# Edits to a helical minibinder against a phage head-tail adaptor

The starting design was a 94-residue minibinder that laid its first and third helices against strands and loops of its target, an SPP1 family predicted phage head-tail adaptor from Novosphingobium. All structures and outcomes described here were computed from models of the interface, not measured.

Target sequence: MAAAGKYDRRIQFERRVETRVGPHNRVTVTWEPVLPKAWAQVQDVLPSRGESVVEGMSLAKRPCRIRCRYREDVSGDMRIDYRGRKLRIVSGPVEVSRREELEMMAEEWSTEGAAP

Starting design: EEMTEEEFEDFFEDKFDELLEEARRKPPSEGMIEFYTSKLDQIYAELIDKMQKKKKLSPEFMRVLYRIYRYYREEFRRLLNRELEEEEEEEEEE

Folding the sequences together gives this model.
């Protein structure tokens, strides 16, 4: 019978928005959803000790590989909300197979540096 | 009254899931895919019509809604066509 697609998870891309408010032009940073949500494959790296050496990533931040269908409105400076976890994109997104798929690496977002 | 882009997506996803589940209970066929795709298209058209009757919608709002609709429509058809292709491959094993 028909198999479920490999993109069996839901993720929400978010873009950083800076707003100047009040006197003195203070900058407020918010994260807005980039609609629509995406169906994605989310492969956790932590169970594999061999994957512990991913350049620029930390195993303590639960790194994962994310694949989703190609779309033009996603970029590497975006954040991902996955089941309430905020993830930062560490590598990619890169196009795979001529406008078919995006692949990226992400890890848990550090609250210390979330809004520089 | 004023449906946001996120509320539109939530509503449309619910309809997507309903129609997909209904379609999957039936034997795969090109006719089945077109029938249910057309129902999805009708839901979009009717919702847009209802919102436009209440007030003027900005071009930006309409553009986002259309992108959401197209994204779900393409996924809907991809999943159902994949099921049809798999069924045809099983039968073609002559």
């Amino acid at each position: 019978m028909a198999a479920a697609g490999k993109y069996d998870r839901r993720i929400q891309f978010e873009r950083r928005v800076e707003t100047r408010v009040g006197p003195h032009n203070r900058v407020t940073v918010t994260w807005e959803p980039v609609l629509p949500k995406a169906w994605a494959q989310v492969q956790d790296v932590l169970p594999s000790r061999g994957e512990s050496v991913v350049e620029g990533m930390s195993l303590a931040k639960r790194p994962c590989r994310i694949r989703c269908r190609y779309r033009e409105d996603v970029s590497g400076d975006m954040r991902i909300d996955y089941r309430g976890r905020k993830l930062r994109i560490v590598s990619g997104p890169v196009e795979v197979s001529r406008r078919e798929e995006l692949e990226m690496m992400a890890e848990e977002w550090s609250t210390e540096g979330a809004a520089p | 009254e004023e449906m946001t882009e996120e509320e539109f997506e939530d509503f449309f996803e619910d309809k997507f899931d309903e129609l997909l589940e209904e379609a999957r209970r039936k034997p795969p066929s090109e006719g089945m895919i077109e029938f249910y795709t057309s129902k999805l298209d009708q839901i979009y058209a009717e919702l847009i019509d209802k919102m436009q009757k209440k007030k003027k919608l900005s071009p930006e709002f309409m553009r986002v809604l259309y992108r959401i609709y197209r994204y779900y429509r393409e996924e809907f058809r991809r999943l159902l066509n994949r099921e049809l292709e798999e069924e045809e491959e099983e039968e073609e094993e002559e």

On binder helix 1, E6 rested against target P33 and L35, E9 and E13 formed salt bridges in the basic patch of target R10 and K37, and F16 touched target W39. On helix 3, R67 paired with target D73, while I68, Y71 and Y72 covered a largely nonpolar stretch from target L35 to W39. Farther along, binder E75 and R78 both lay near target R69.

Each variant was compared with its parent, the best design up to that point. Edited positions always belong to the binder.

## 1. Positions 13 and 71

With E to Q at position 13 and Y to S at position 71, the binder was predicted to associate far less readily than the parent. E13 had bridged to target R10 and K37, and Y71 had covered target P36, A38 and W39 while hydrogen bonding to the W39 backbone. The variant could not be placed reliably, perhaps for want of the charge, the ring or both.

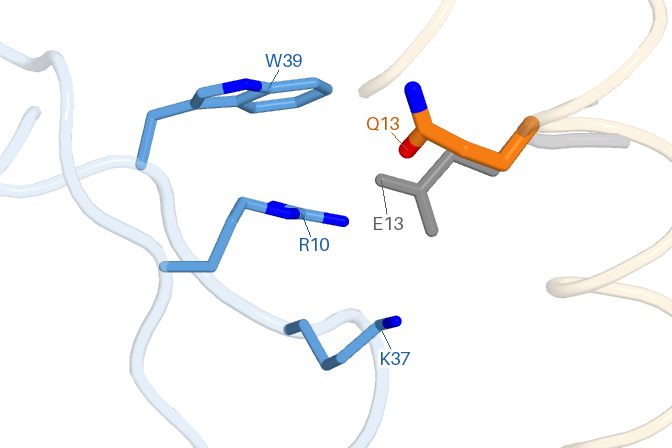
E to Q at position 13, laid onto the parent's pose, with the old side chain gray, the new one orange and target R10, K37 and W39 blue. Throughout, dashed lines are the polar contacts of just the one model drawn; a bond that most other predictions lack is treated as absent in the text.

## 2. Positions 72 and 75

The computed effect of Y to K at position 72 and E to R at position 75 was severely detrimental. Both original residues had touched target W39, with Y72 hydrogen bonded to target R10 and E75 paired with target R69. No dependable pose emerged; the new positive charges may have repelled those arginines.

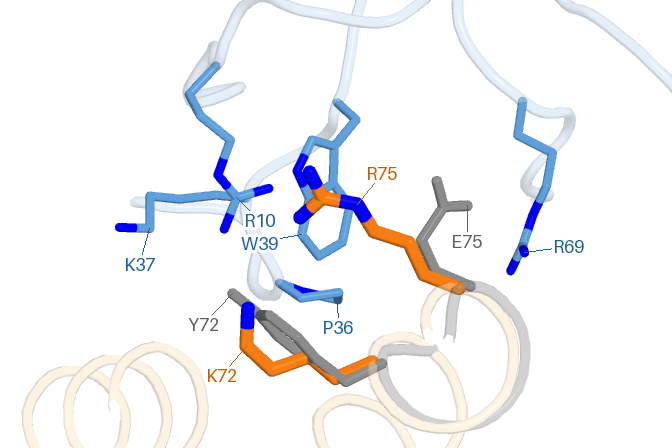
Y to K at position 72 and E to R at position 75, laid onto the parent's pose beside target R10, P36, K37, W39 and R69.

## 3. Positions 5 and 9

The variant with E to Q at position 5 and E to R at position 9 was modelled to engage the target far less strongly than the parent. E5 had only grazed target L35, whereas E9 had paired with target R10 and hydrogen bonded to the K37 backbone. Charge reversal at position 9 seemed the likelier cause, but the edits were not separated and the pose was uncertain.

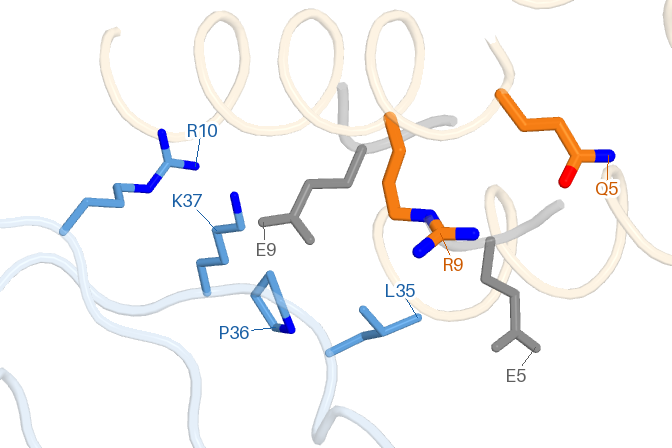
E to R at position 9 and E to Q at position 5, with target R10, L35, P36 and K37.

## 4. Positions 6 and 68

E to D at position 6 with I to V at position 68 was classed, in prediction, as sharply affinity-lowering. E6 had rested on target P33 and L35, and I68 on target L35 and P36. Each edit removed just one carbon, yet no convincing complex remained, suggesting that side-chain reach mattered around L35.

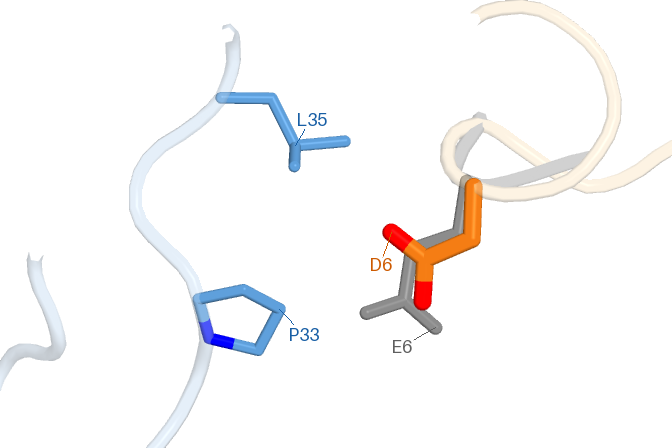
E to D at position 6, laid onto the parent's pose beside target P33 and L35.

## 5. Positions 67 and 78

In silico, R to K at position 67 and R to Y at position 78 were expected to raise affinity, and both were carried forward. K67 kept the salt bridge to target D73 and the hydrogen bond to the L35 backbone, and added packing on target P36. Y78 lay against target R69, replacing a like charge. Either better packing or relief of repulsion could have contributed.

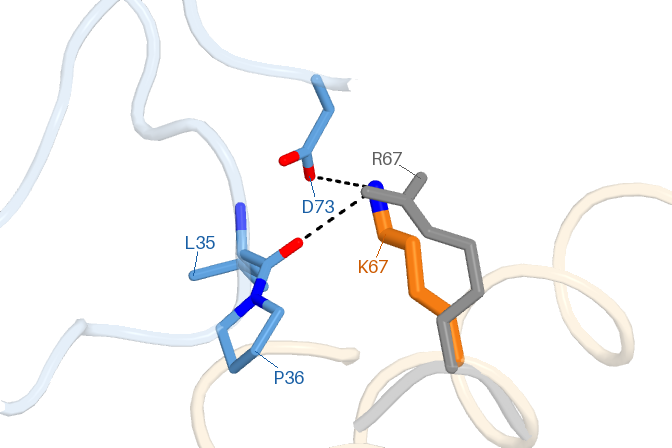
R to K at position 67, with target L35, P36 and D73.

## 6. Positions 5 and 13

With E to Y at both positions 5 and 13, predicted association fell far below that of the new parent, and no trustworthy pose was found. E5 had been marginal, but E13 had paired with target R10 and K37, salt bridges that a neutral tyrosine could not supply.

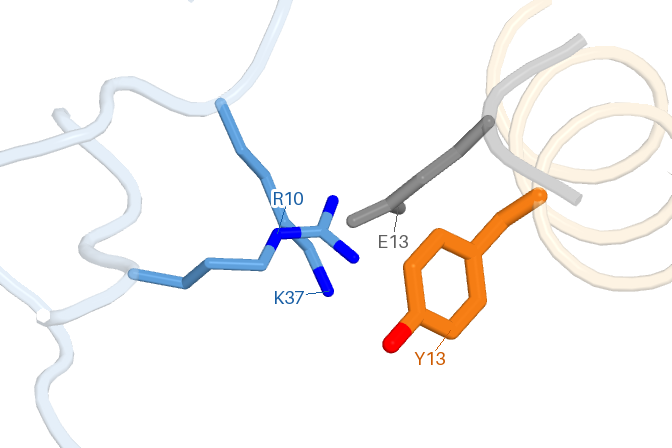
E to Y at position 13, with target R10 and K37.

## 7. Positions 72 and 75

The modelled effect of Y to E at position 72 and E to M at position 75 was strongly unfavorable. Both old side chains had leaned on target W39, and Y72 had hydrogen bonded to target R10. The variant's placement was unresolved, but an acid near R10 may have been a poor substitute for a ring against W39.

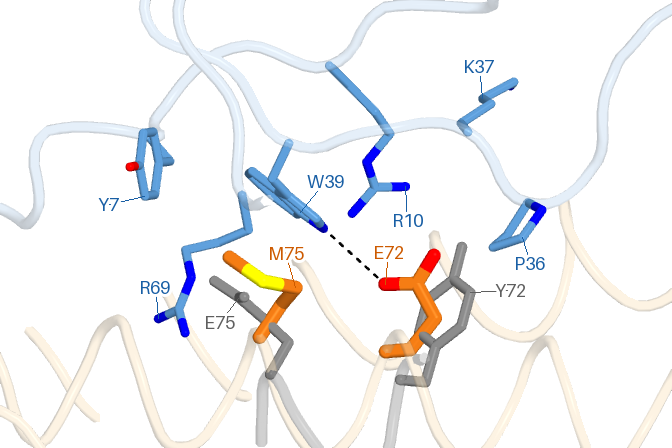
E to M at position 75 and Y to E at position 72, with target Y7, R10, P36, K37, W39 and R69.

## 8. Positions 9 and 72

The variant with E to W at position 9 and Y to Q at position 72 was computed to engage much more weakly than the parent. It lacked a credible pose. Both edits replaced polar partners of target R10, and tryptophan may also have been too bulky where E9 had met the target's K37 backbone.

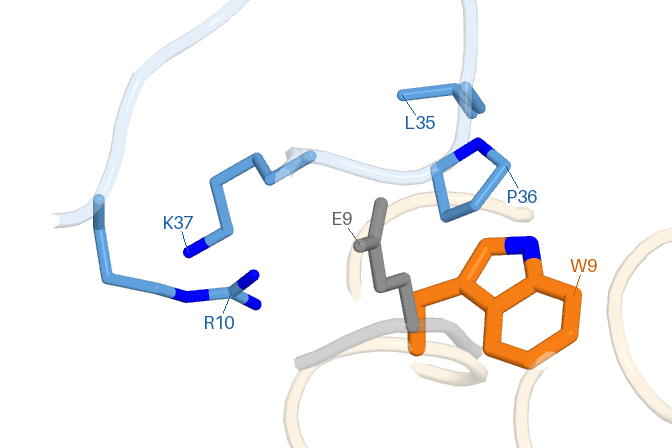
E to W at position 9, laid onto the parent's pose beside target R10, L35, P36 and K37.

## 9. Positions 9 and 75

E to D at position 9 with E to M at position 75 was predicted to be affinity-lowering. The shorter D9 kept the backbone hydrogen bond but moved its salt bridge from target R10 to K37. M75 spread across target Y7, W39 and R69. Elsewhere, binder Y78 gained target Y7, binder K67 left target P36, and binder R82 lost a hydrogen bond to the target's A4 backbone. These mixed changes gave no clear cause.

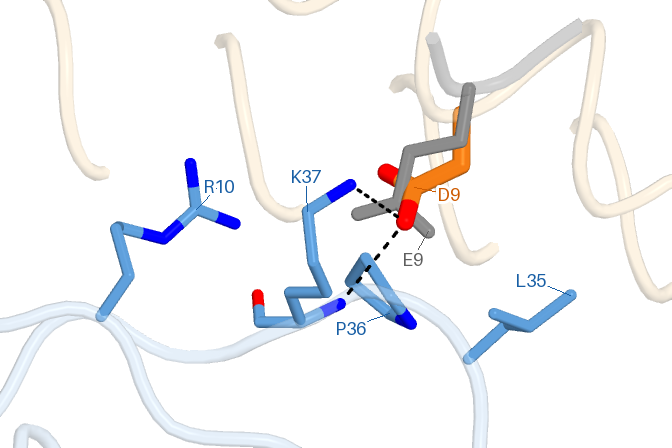
E to D at position 9, with target R10, L35, P36 and K37.

## 10. Positions 1 and 79

E to S at position 1 and L to A at position 79 were expected to increase affinity, and this variant became the parent. Position 1 made no lasting contact in either form, and position 79 merely shifted from brushing target G5 to brushing A4. Binder E75 gained packing on target R69, and binder Y78 on target A4, but E9 lost its bridge to target R10 and R82 its bond to target A4. The contacts did not readily explain the gain.

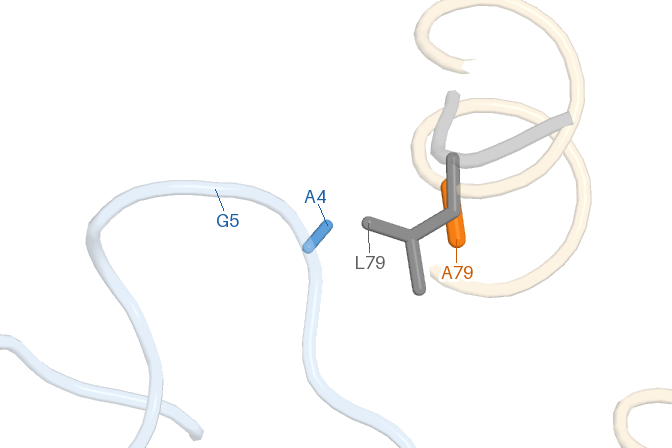
L to A at position 79, with target A4 and G5.

## 11. Positions 9 and 20

With E to D at position 9 and L to V at position 20, the binder was predicted to associate about as readily as the parent, which was retained. D9 preserved the hydrogen bond to the target's K37 backbone and, along with binder D10, gained a salt bridge to that lysine. V20 settled against target A2. The added contacts brought no evident advantage.

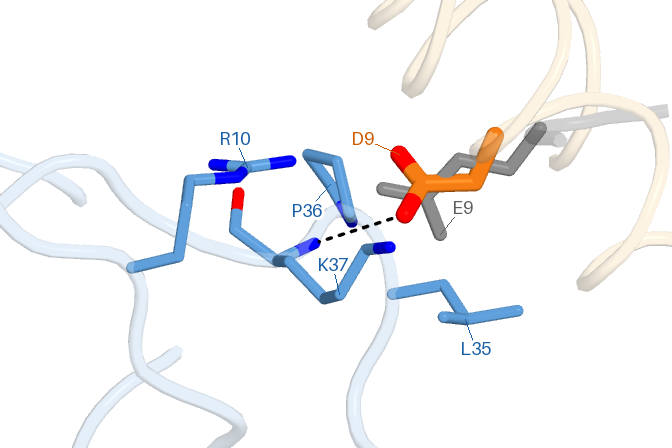
E to D at position 9, near target R10, L35, P36 and K37.

## 12. Positions 67 and 78

The predicted effect of K to P at position 67 and Y to M at position 78 was highly damaging. K67 had held target L35, P36 and D73, and Y78 had covered target A4, Y7 and R69. No reliable complex was obtained. Proline could not form the salt bridge and may have distorted helix 3, although losing the tyrosine could also have mattered.

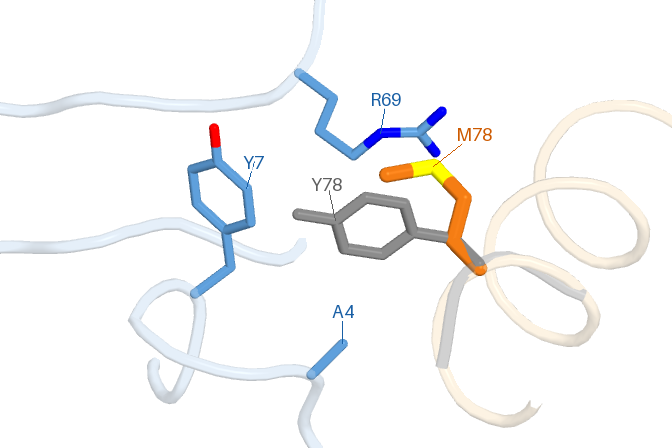
Y to M at position 78, laid onto the parent's pose beside target A4, Y7 and R69.

## 13. Positions 20 and 68

The variant with L to E at position 20 and I to K at position 68 was modelled to engage far less strongly than the parent. Its orientation was uncertain. L20 had scarcely reached target A2, but I68 had sat on target L35 and P36, a nonpolar surface probably ill suited to a charge.

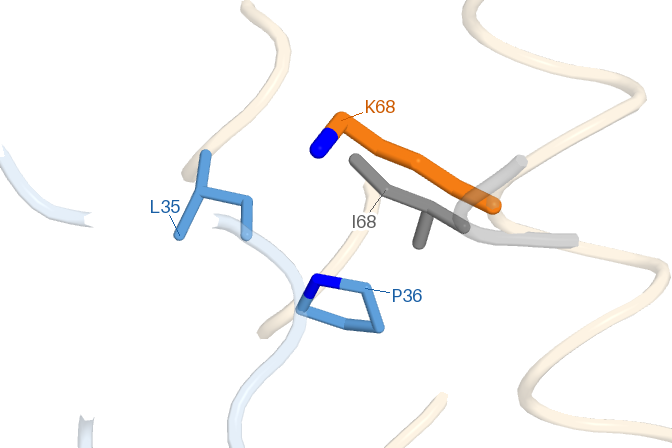
I to K at position 68, with target L35 and P36.

## 14. Positions 16 and 71

F to V at position 16 with Y to E at position 71 was computed to be markedly affinity-lowering. Both rings had packed against target W39, and Y71 had also bonded to its backbone. Stripping this aromatic cover may explain why no firm pose remained.

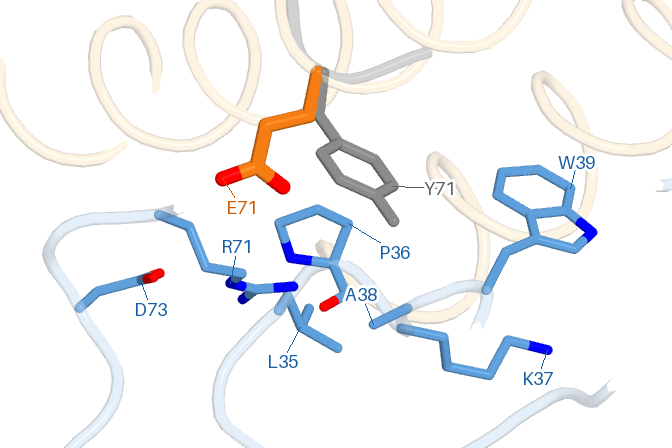
Y to E at position 71, laid onto the parent's pose beside target L35 through W39, R71 and D73.

## 15. Positions 13 and 68

In silico, E to A at position 13 and I to L at position 68 were expected to lower affinity greatly. Alanine removed the acid facing target R10 and K37, while leucine altered the branching against target L35 and P36. Without a dependable pose or separate edits, charge and shape could not be disentangled.

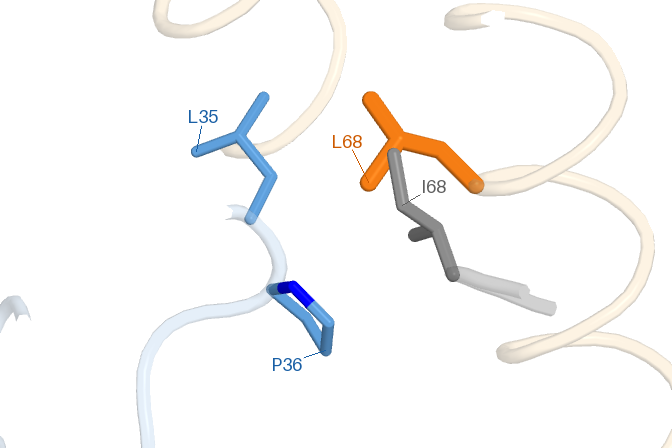
I to L at position 68, with target L35 and P36.

## 16. Positions 75 and 79

With E to M at position 75 and A to F at position 79, the binder was predicted to associate more readily than the parent, and both edits were kept. M75 gave up a salt bridge to target R69 but still packed on it and on W39. F79 reached target W39, where alanine had only skimmed A4. Binder Y72 gained target P36, and binder Y78 lost target A4. Fuller burial of W39 plausibly helped, though M75 had also appeared in two poorer variants and could not be credited alone.

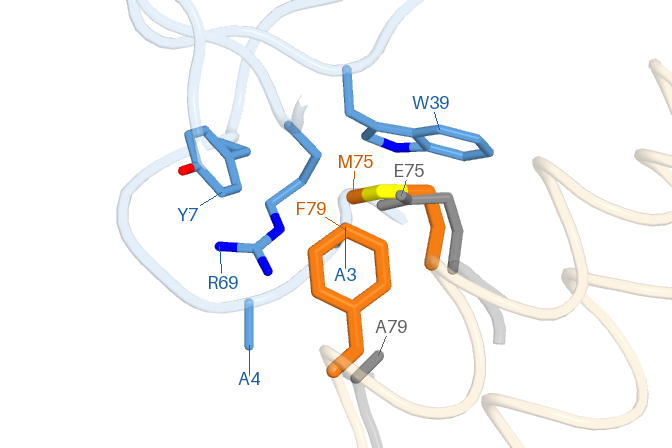
E to M at position 75 and A to F at position 79, with target A3, A4, Y7, W39 and R69.

## 17. Positions 24 and 79

The computed effect of R to L at position 24 and F to L at position 79 was very unfavorable. Position 24 had no stable contact before or after. L79 lost touch with target W39, and binder Y72 lost its hydrogen bond to target R10, which gained a salt bridge from binder D17. This suggested a role for the F79 ring, without excluding an indirect effect of L24.

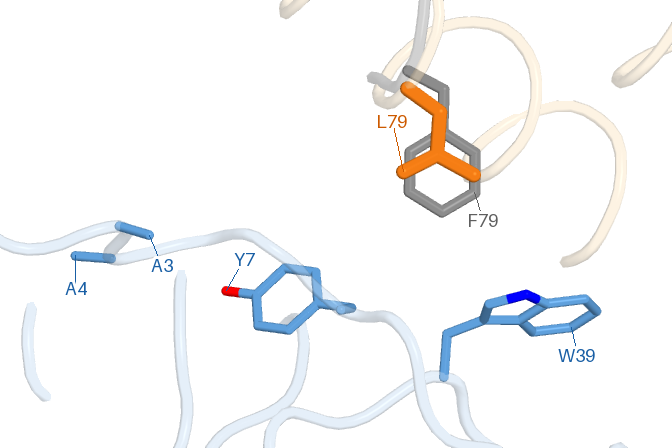
F to L at position 79, with target A3, A4, Y7 and W39.

## 18. Positions 16 and 83

The variant with F to Q at position 16 and E to L at position 83 was modelled to engage less strongly than the parent. Q16 only grazed target W39, against which the ring had packed. A new contact between L83 and target A4 apparently did not compensate.

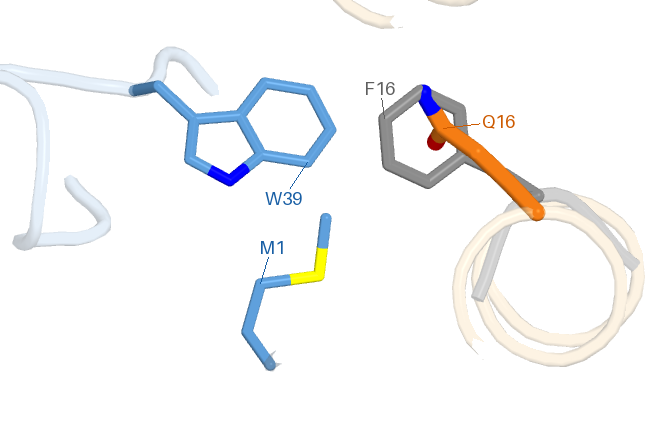
F to Q at position 16, with target M1 and W39.

## 19. Positions 78 and 79

Y to L at position 78 with F to R at position 79 was classed as affinity-lowering in the prediction. L78 kept target R69 but lost Y7, and binder M75 slipped off R69. R79 still touched target W39, so reduced packing or a positive charge in the vicinity of R69 may have been responsible.

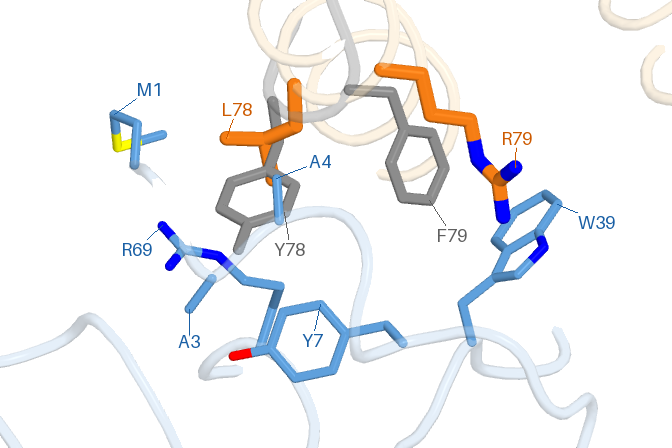
Y to L at position 78 and F to R at position 79, with target M1, A3, A4, Y7, W39 and R69.

## The resulting design and the target's preferences

Variant 16 was the best overall, with a confidently modelled interface and predicted binding far better than at the start. Its net edits were E to S at position 1, R to K at position 67, E to M at position 75, R to Y at position 78 and L to F at position 79.

Final design: SEMTEEEFEDFFEDKFDELLEEARRKPPSEGMIEFYTSKLDQIYAELIDKMQKKKKLSPEFMRVLYKIYRYYREMFRYFLNRELEEEEEEEEEE

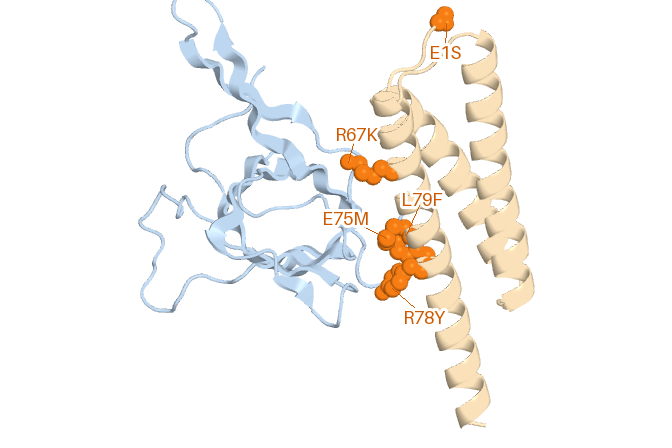
The whole final complex, with the target pale blue, the binder pale orange and side chains that differ from the start as orange spheres.

Because edits came in pairs, preferences at single positions remained inferences. The predictions favored surrounding target W39 with aromatic side chains at binder positions 16, 71, 72 and 79, with methionine at 75 alongside F79. Tyrosines at 71 and 72 also supplied hydrogen bonds, to the target's W39 backbone and R10. Target R69 was suited by a tyrosine at binder position 78, with binder E74 providing a salt bridge in the final complex.

Along target L35 and P36, the models favored binder E6 and I68, with K67 reaching target D73. Facing target R10 and K37, they favored acids at binder positions 9 and 13, with aspartate at 9 tolerated in one of its two pairings. They argued against positive charges near the target's arginines, loss of the rings around W39, a change of shape or charge at position 68, and proline at position 67 in the binding helix.